# Substitutions in a minibinder against Listeria protein lmo0025

The target is the UPF0309 protein lmo0025 from Listeria monocytogenes serovar 1/2a.

Target sequence: MGLTFFDKARELTEELEKTQAESIHQAAKLVADSIMNDGIIQAFGSGHSYAAAIEVCGRAGGLIPSKVIMDPAGGYYESIEGVGSLLTHRLQAKPNDIFFLISNSGRNPMGIELAEWIKSQGCKLIVVTALDASQTAASRHSSGKLLYEFADVILDNRSVQGDAALELEGLEGKVCGTSSFSAVLLLQQTIYEAVELMLEKGYTPPVYRSANIDGGYEYNFAIEDKFADRIFHL

Starting binder sequence: MSDMEEILKAFLRKYKKELIDSEEDYRDNPDDKRVKRRFQFFRDQFEMLVDLAEFLGIDVSDEL

The predicted pose of the binder on its target:
């Protein structure tokens, strides 16, 4: 009769609302400040965290000045120190850009090396992580640091260590990850508030319009073209 | 023959195919911005994989 994962999703939604409101407000301010000063959103997540990265970048109803940082090897080498630094050689940052790094543990060198580079460029960084689990993880990077230590704002997805939340009789271990669900809630609310802040300042938010309304496609293309050298490259 | 090497070569072959196809499209349509952007994307992805192979010490000359 009941939908057990839906029950879990409702519980988690309430927990995020109670605990993450201030962090969301701070993240939204950073995003709004970035976009209003000709910055772009750049987001990275490895493995299934990539799904969360694309939720703030290049999607219908999202902000146009945005890109996903792509790992062409799909995260297979994320635990090898130096690979993240290699990826940064193909990235560009301006001081007004806003970065999102999404990782539950925050222990792998790729994310840590990206974060080091982002901070070296003078940019603001929002980390989406399973903070309780991350704070107890052992870093896989020689610095001994974890991803959250570089954050200007932490969005805590409130997911458990291992990102499997539900038990069933007869199952060894647990099933159903929650981190992607939590991340989408945190990120969409962050974008909503950033757009709200832009409107309060009299700034026209550069949000994707439907291609099915008159002038929508032309509007989207004009803004994309303005940022083309920055949002259509690695 | 490590799994790491086999996986990297599989990614290289995937992106090489897309690079060749997108480059042909770009040569045929040099004024189409979407075609140009698609070619640039696959070129960048392929070049990153080549850089990764070099960093890891994996010989991929037969994939180039």
């Amino acid at each position: 009769m009941g939908l057990t994962f839906f029950d879990k999703a409702r519980e988690l939604t309430e927990e995020l609302e109670k605990t993450q409101a201030e962090s969301i407000h701070q993240a939204a301010k950073l995003v709004a400040d970035s976009i209003m000063n000709d910055g772009i959103i750049q987001a990275f997540g490895s493995g299934h965290s990539y799904a969360a990265a694309i939720e703030v970048c290049g999607r219908a109803g999202g902000l146009i000045p945005s890109k996903v940082i792509m790992d062409p090897a799909g995260g297979y080498y994320e635990s090898i120190e130096g690979v993240g630094s290699l990826l940064t050689h193909r990235l560009q940052a301006k001081p007004n850009d806003i970065f999102f790094l999404i990782s539950n543990s925050g222990r792998n060198p790729m994310g840590i090396e990206l974060a080091e580079w982002i901070k070296s460029q003078g940019c603001k960084l929002i980390v989406v992580t399973a903070l309780d689990a991350s704070q107890t993880a052992a870093s896989r990077h020689s610095s001994g640091k974890l991803l959250y230590e570089f954050a200007d704002v932490i969005l805590d997805n409130r997911s458990v260590q291992g990102d499997a939340a539900l038990e069933l009789e007869g199952l060894e271990g647990k099933v159903c990850g929650t981190s992607s669900f939590s991340a989408v809630l945190l990120l969409q609310q962050t974008i909503y508030e950033a757009v709200e802040l832009m409107l309060e300042k009299g700034y026209t938010p550069p949000v994707y319009r439907s291609a099915n309304i008159d002038g929508g496609y032309e509007y989207n293309f004009a803004i994309e073209d303005k940022f083309a050298d920055r949002i259509f490259h690695l | 023959m490590s799994d790491m090497e086999e996986i990297l070569k599989a990614f290289l072959r995937k992106y090489k195919k897309e690079l060749i196809d997108s480059e042909e499209d770009y040569r045929d349509n040099p004024d189409d911005k979407r075609v140009k952007r698609r070619f640039q994307f696959f070129r960048d992805q392929f070049e990153m994989l080549v850089d990764l192979a070099e960093f890891l010490g994996i010989d991929v000359s037969d994939e180039l």

Every structure and binding effect described here is a computational prediction, not a measurement.

## Gln45Ile + Asp51Ile

Per the model, Gln45Ile + Asp51Ile probably lowers affinity for the target. Both positions lie on the binder's second helix. Gln45 rests against target Pro72, whereas Ile45 moves to Met70. Asp51 lies against target Leu86 and forms a salt bridge with Arg90, while Ile51 only grazes Leu86. Losing a polar partner for Arg90 is a plausible cost, though this variant cannot separate the two substitutions. The starting design remains the incumbent, the best design so far.

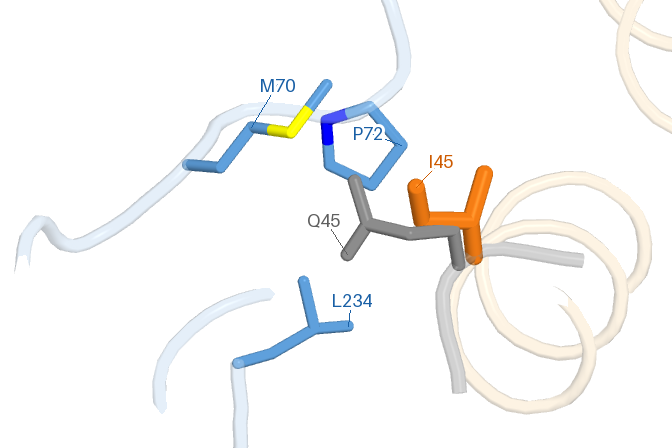
Gln45Ile beside target Met70, Pro72 and Leu234, with the old side chain in gray, the new one in orange and target residues in blue. Dashes in these pictures mark polar contacts in a single prediction; the description keeps to bonds found in a majority of the models.

## Met4Lys + Leu52Met + Phe55Leu

With Met4Lys + Leu52Met + Phe55Leu, the binder's predicted association with the target seems to hold. On the first helix, Lys4 keeps the backbone hydrogen bond to target Tyr77 but lets go of Ile80. On the second, Met52 trades target Tyr77, Val83 and Leu86 for Ala73, while Leu55 covers Gly82, Val83 and Leu86 as phenylalanine does. A level result can conceal offsetting effects. The incumbent stays.

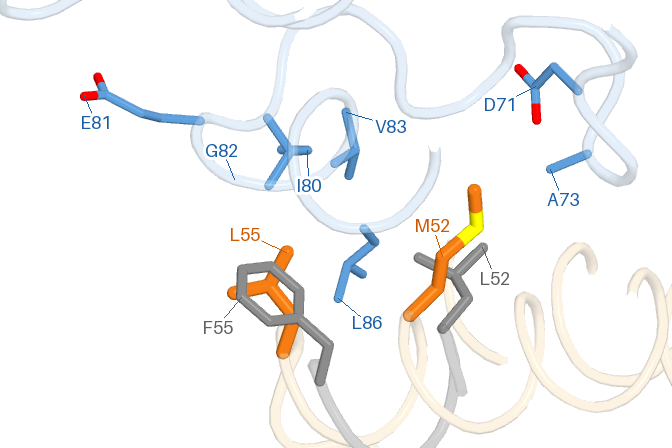
Phe55Leu and Leu52Met near target Ala73, Gly82, Val83 and Leu86.

## Asp44Leu + Glu47Gln

The change is Asp44Leu + Glu47Gln, and the predicted hold on the target is looser. Binder Asp44 hydrogen-bonds to target His233, whereas Leu44 merely brushes Arg90. Gln47 still touches that arginine but lacks glutamate's salt bridge. Removing two negative charges from the second helix, close to a positive target residue, may explain the decline. Neither substitution is kept.

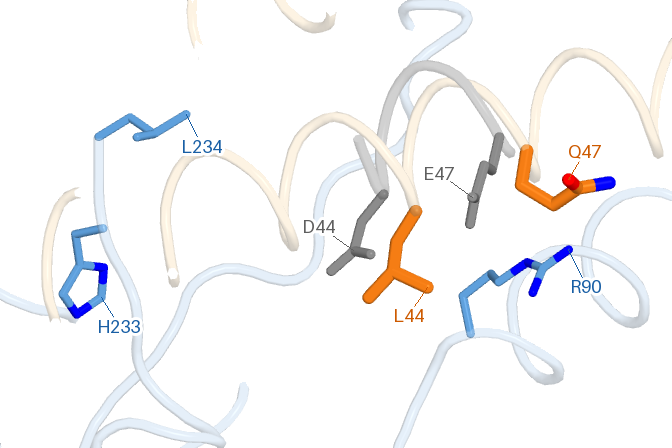
Asp44Leu and Glu47Gln with target Arg90, His233 and Leu234.

## Phe11Glu + Asp51Ser + Leu52Val

If the binder undergoes Phe11Glu + Asp51Ser + Leu52Val, its complex is expected to form about as readily. First-helix Phe11 leans on target Ala73 and Tyr76, while Glu11 hardly reaches Pro72. The shorter Val52 keeps target Tyr77 but loses Val83 and Leu86. Ser51 replaces the salt bridge to target Arg90 with a hydrogen bond. That surviving polar link, along with new contacts from binder Arg34, may offset the lost packing. The incumbent is unchanged.

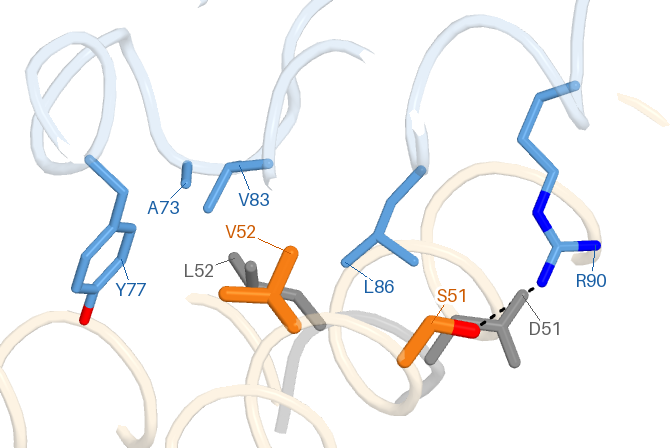
Leu52Val and Asp51Ser near target Tyr77, Val83, Leu86 and Arg90.

## Met48Ile

According to the model, Met48Ile probably leaves affinity about where it is. From the second helix, the long, flexible methionine reaches target Pro72, Leu86, Leu87, Arg90 and Leu234. Isoleucine retains only Pro72 and Arg90, which suggests that methionine's wider reach is dispensable. The substitution is not adopted.

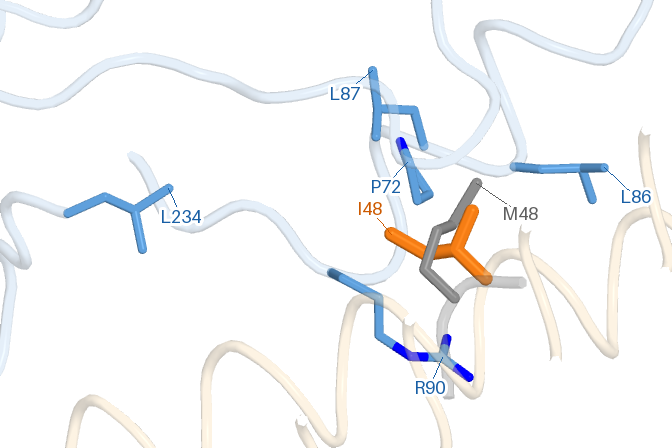
Met48Ile among target Pro72, Leu86, Leu87, Arg90 and Leu234.

## Phe55Leu

With Phe55Leu alone, the modelled association seems to improve. Phenylalanine sits against target Gly82, Val83 and Leu86, and leucine exchanges Val83 for Ile80. A smaller aliphatic side chain may fit better where the target's loop meets its helix. The gain comes even though binder Lys33 and Arg37 lose their salt bridges to target Asp225, and it hints that the companion substitutions masked a benefit in the earlier triple. This variant becomes the incumbent.

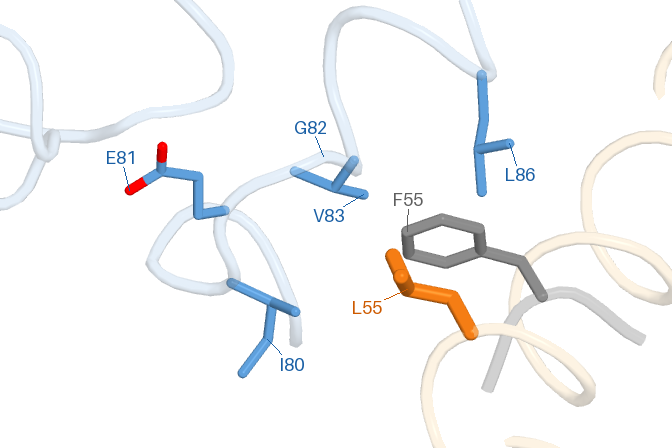
Phe55Leu against target Ile80, Gly82, Val83 and Leu86.

## Lys17Ala + Met48Thr

The change is Lys17Ala + Met48Thr, and the computed hold is neither tighter nor looser. Position 17, on the first helix, has no lasting contact with the target in either form. Thr48 stays on target Pro72, gives up Leu86 and Leu87, and hydrogen-bonds to Arg90. A small polar residue thus appears acceptable here, but the incumbent keeps only Phe55Leu.

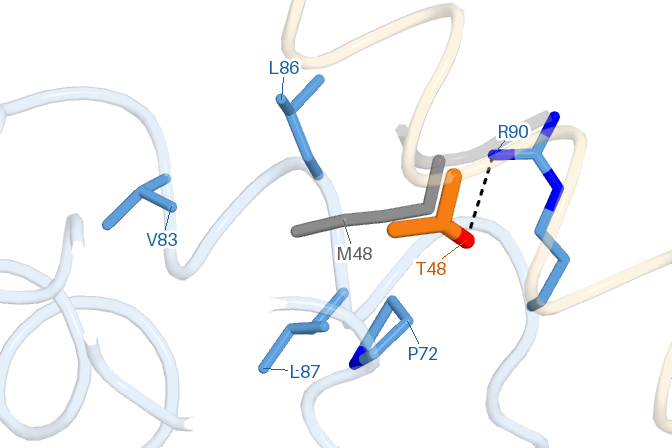
Met48Thr near target Pro72, Leu86, Leu87 and Arg90.

## Met48Ile on the Phe55Leu background

If the incumbent undergoes Met48Ile, its complex is predicted to form as readily as before. Isoleucine now touches target Pro72, Leu87 and Arg90, dropping Leu86. Binder Lys33 and Arg34 gain salt bridges to target Asp225 and Glu224, with no net benefit. Position 48 again looks tolerant, and methionine stays.

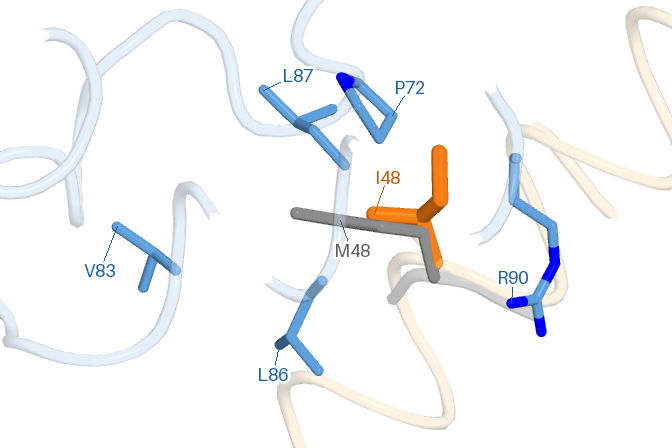
Met48Ile beside target Pro72, Leu86, Leu87 and Arg90.

## Arg34His + Leu52Trp + Leu56Phe

Per the model, Arg34His + Leu52Trp + Leu56Phe probably boosts affinity slightly. All three sit on the second helix. Where Leu52 meets only target Tyr77 and Leu86, Trp52 adds Asp71, Pro72, Val83 and Met110, and hydrogen-bonds to the backbone of Val83. Tryptophan's broad ring and single NH seem suited to a mostly nonpolar site with a free backbone carbonyl.

Phe56 keeps target Tyr77 and Ile80 and adds Val83. His34 stays against target Phe221, with a hydrogen bond to Asp225 replacing arginine's salt bridge. No one substitution can claim the small gain, and all three enter the incumbent.

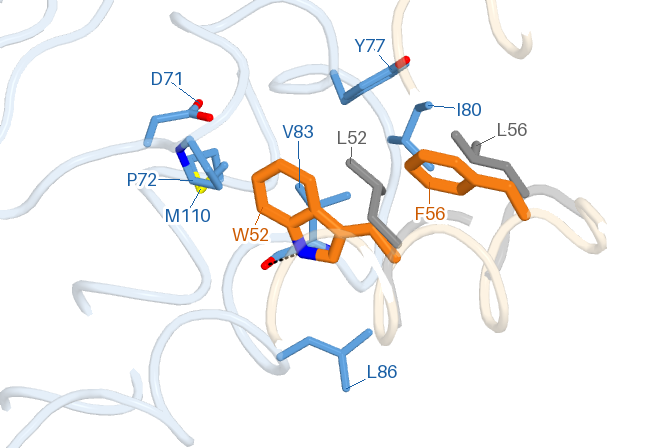
Leu52Trp and Leu56Phe among target Asp71, Pro72, Tyr77, Ile80, Val83, Leu86 and Met110.

## Met4Glu

With Met4Glu, the predicted association seems to hold steady. Like methionine, glutamate lies against target Tyr77 and makes a backbone hydrogen bond to it. A main-chain bond needs no particular side chain, which may be why the added charge is tolerated. The incumbent retains Met4.

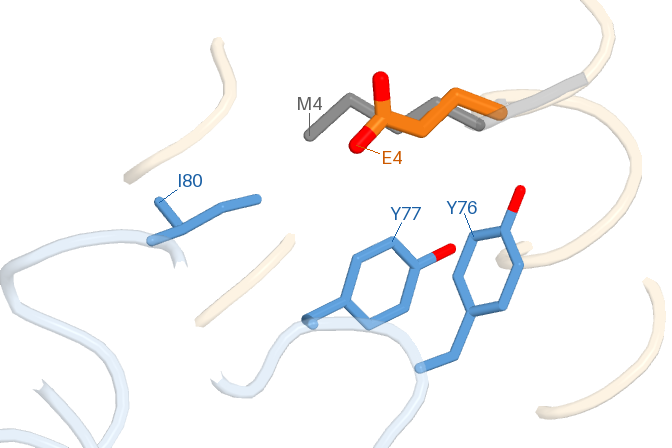
Met4Glu next to target Tyr76, Tyr77 and Ile80.

## Phe11Tyr + Arg37Asn + Trp52Asn

The change is Phe11Tyr + Arg37Asn + Trp52Asn, and the predicted hold is far looser. In the incumbent, Phe11 touches target Pro72 and Ala73, Arg37 touches target Ala228 and Asp229, and Trp52 fills the site around target Tyr77 and Val83. The variant cannot be placed reliably on the target, so its contacts are unknown. Swapping the large tryptophan for a small polar amide is a natural suspect, but the other substitutions may contribute. None is carried forward.

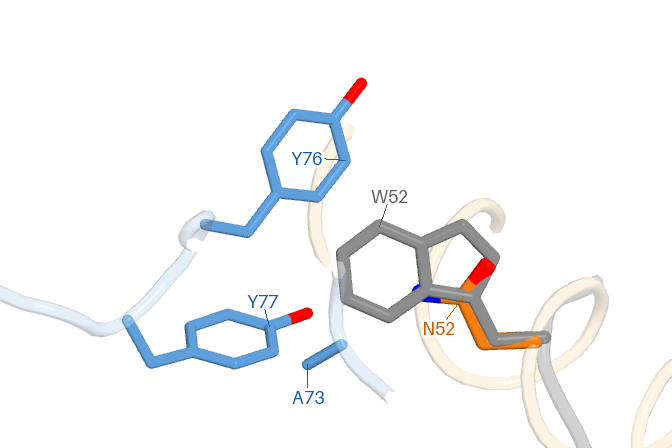
Trp52Asn, with the old binder laid onto the new pose, near target Ala73, Tyr76 and Tyr77.

## Gln45Ile

If the binder undergoes Gln45Ile alone, the complex is expected to form about as readily. Isoleucine keeps glutamine's contact with target Pro72 and adds Met70 and Leu234, while binder Trp52 slips off Pro72. This points to Asp51Ile as the likelier culprit in the first variant, although the background has since changed. Gln45 stays.

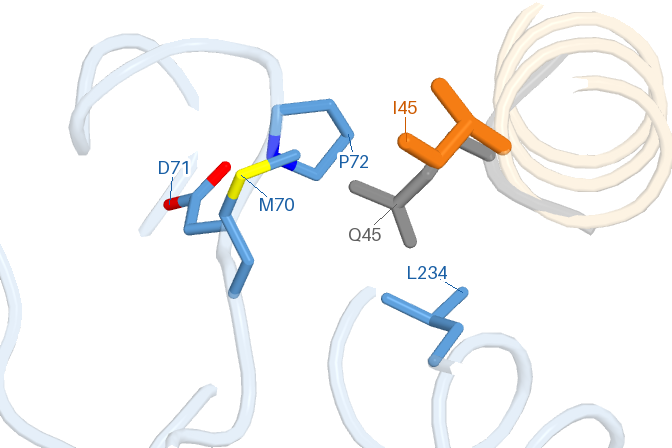
Gln45Ile with target Met70, Asp71, Pro72 and Leu234.

## Met4Ile

The model suggests that Met4Ile probably lowers affinity. Ile4 preserves both the packing against target Tyr77 and the backbone hydrogen bond, so the contacts do not explain the result. Unlike methionine, lysine and glutamate, isoleucine branches next to the backbone, which might sit less comfortably in this helix. The incumbent stands.

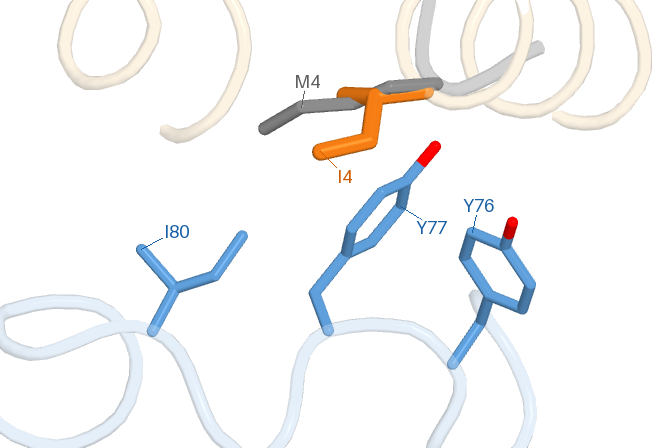
Met4Ile beside target Tyr76, Tyr77 and Ile80.

## Glu47Leu + Met48Thr

With Glu47Leu + Met48Thr, the computed association seems to improve. Leu47 gives up the salt bridge to target Arg90 and lies against that residue instead, plausibly along its nonpolar stem. Thr48 keeps target Pro72 and Leu87 while releasing Leu86 and Arg90, and binder Gln45 gains a hydrogen bond to the backbone of target Met70.

The smaller threonine may let this stretch of helix settle differently. Since Met48Thr brings no gain alongside Lys17Ala, the benefit could come from Leu47, the pairing or the newer background. Both substitutions join the incumbent.

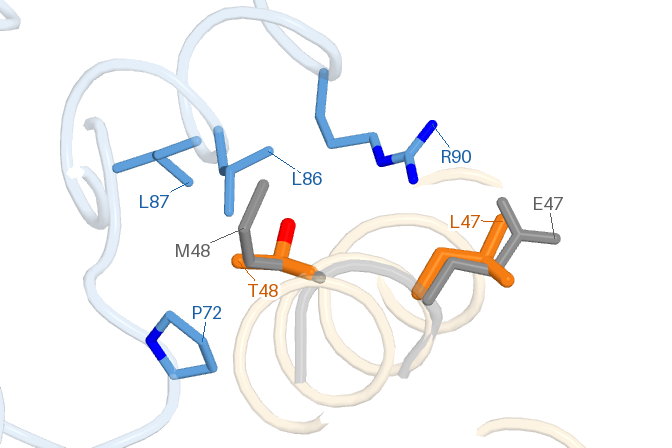
Met48Thr and Glu47Leu near target Pro72, Leu86, Leu87 and Arg90.

## Asp3Ile + Trp52Arg

The change is Asp3Ile + Trp52Arg, and the modelled hold is looser. First-helix Asp3 has no stable target contact, and Ile3 only skims target Tyr76. Arg52 keeps the contact and backbone hydrogen bond with target Val83 and forms a salt bridge with Asp71, but loses Pro72, Tyr77, Leu86 and Met110. A new charge pair apparently cannot replace the ring's packing, though Asp3Ile may share the blame. The incumbent is retained.

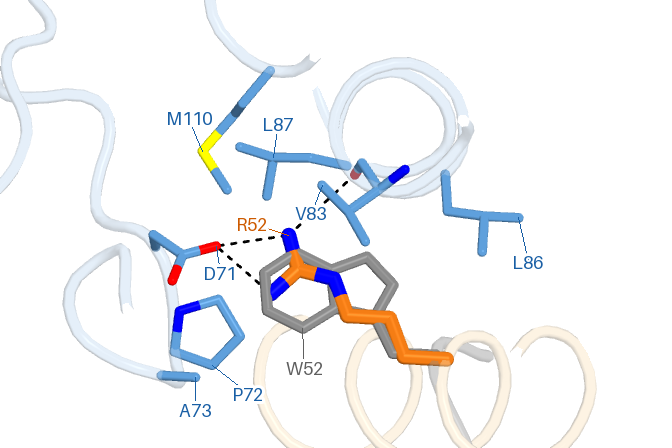
Trp52Arg among target Asp71, Pro72, Val83, Leu86 and Met110.

## Arg34His + Glu47Leu + Met48Thr + Leu52Trp + Phe55Leu + Leu56Phe

The best design overall carries these six substitutions, all on the second helix. It is predicted to bind far better than the starting design, and its interface is modelled with confidence.

Final binder sequence: MSDMEEILKAFLRKYKKELIDSEEDYRDNPDDKHVKRRFQFFRDQFLTLVDWAELFGIDVSDEL

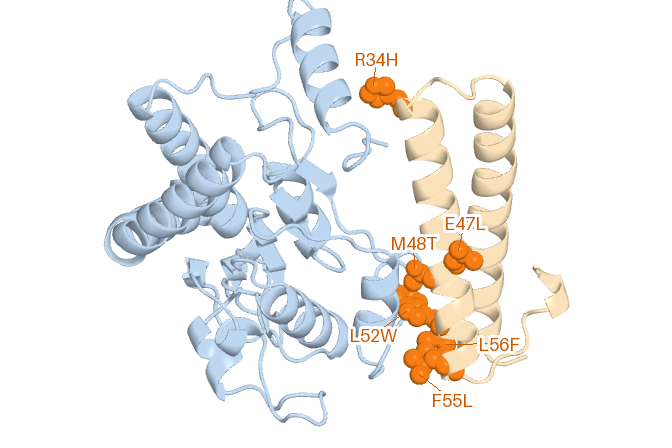
The whole final complex, with the target in pale blue, the binder in pale orange and side chains that differ from the start as orange spheres.

## What this target wants from a binder

The predictions favor nonpolar coverage of target Pro72, Tyr77, Ile80, Val83 and Leu86. The binder supplies it with tryptophan at 52, leucine at 55 and phenylalanine at 56, although only Leu55 shows a gain in isolation. Variants that replace Trp52 with asparagine or arginine fare worse.

Around target Arg90, the favored arrangement is mixed: aspartates at binder positions 44 and 51, with Leu47 and Thr48 between them. Position 48 also accepts methionine or isoleucine, whereas variants that make 44 or 51 hydrophobic lose ground, each with a second substitution present.

On the first helix, binder residues 4 and 8 make backbone hydrogen bonds to target Tyr77, and the predictions favor an unbranched side chain over isoleucine at 4. Binder Lys33, His34 and Arg37 offer polar contacts to target Asp225, Ala228 and Asp229. Salt bridges in that region come and go without tracking the outcome, so the predictions give little reason to sacrifice well-fitted packing for them.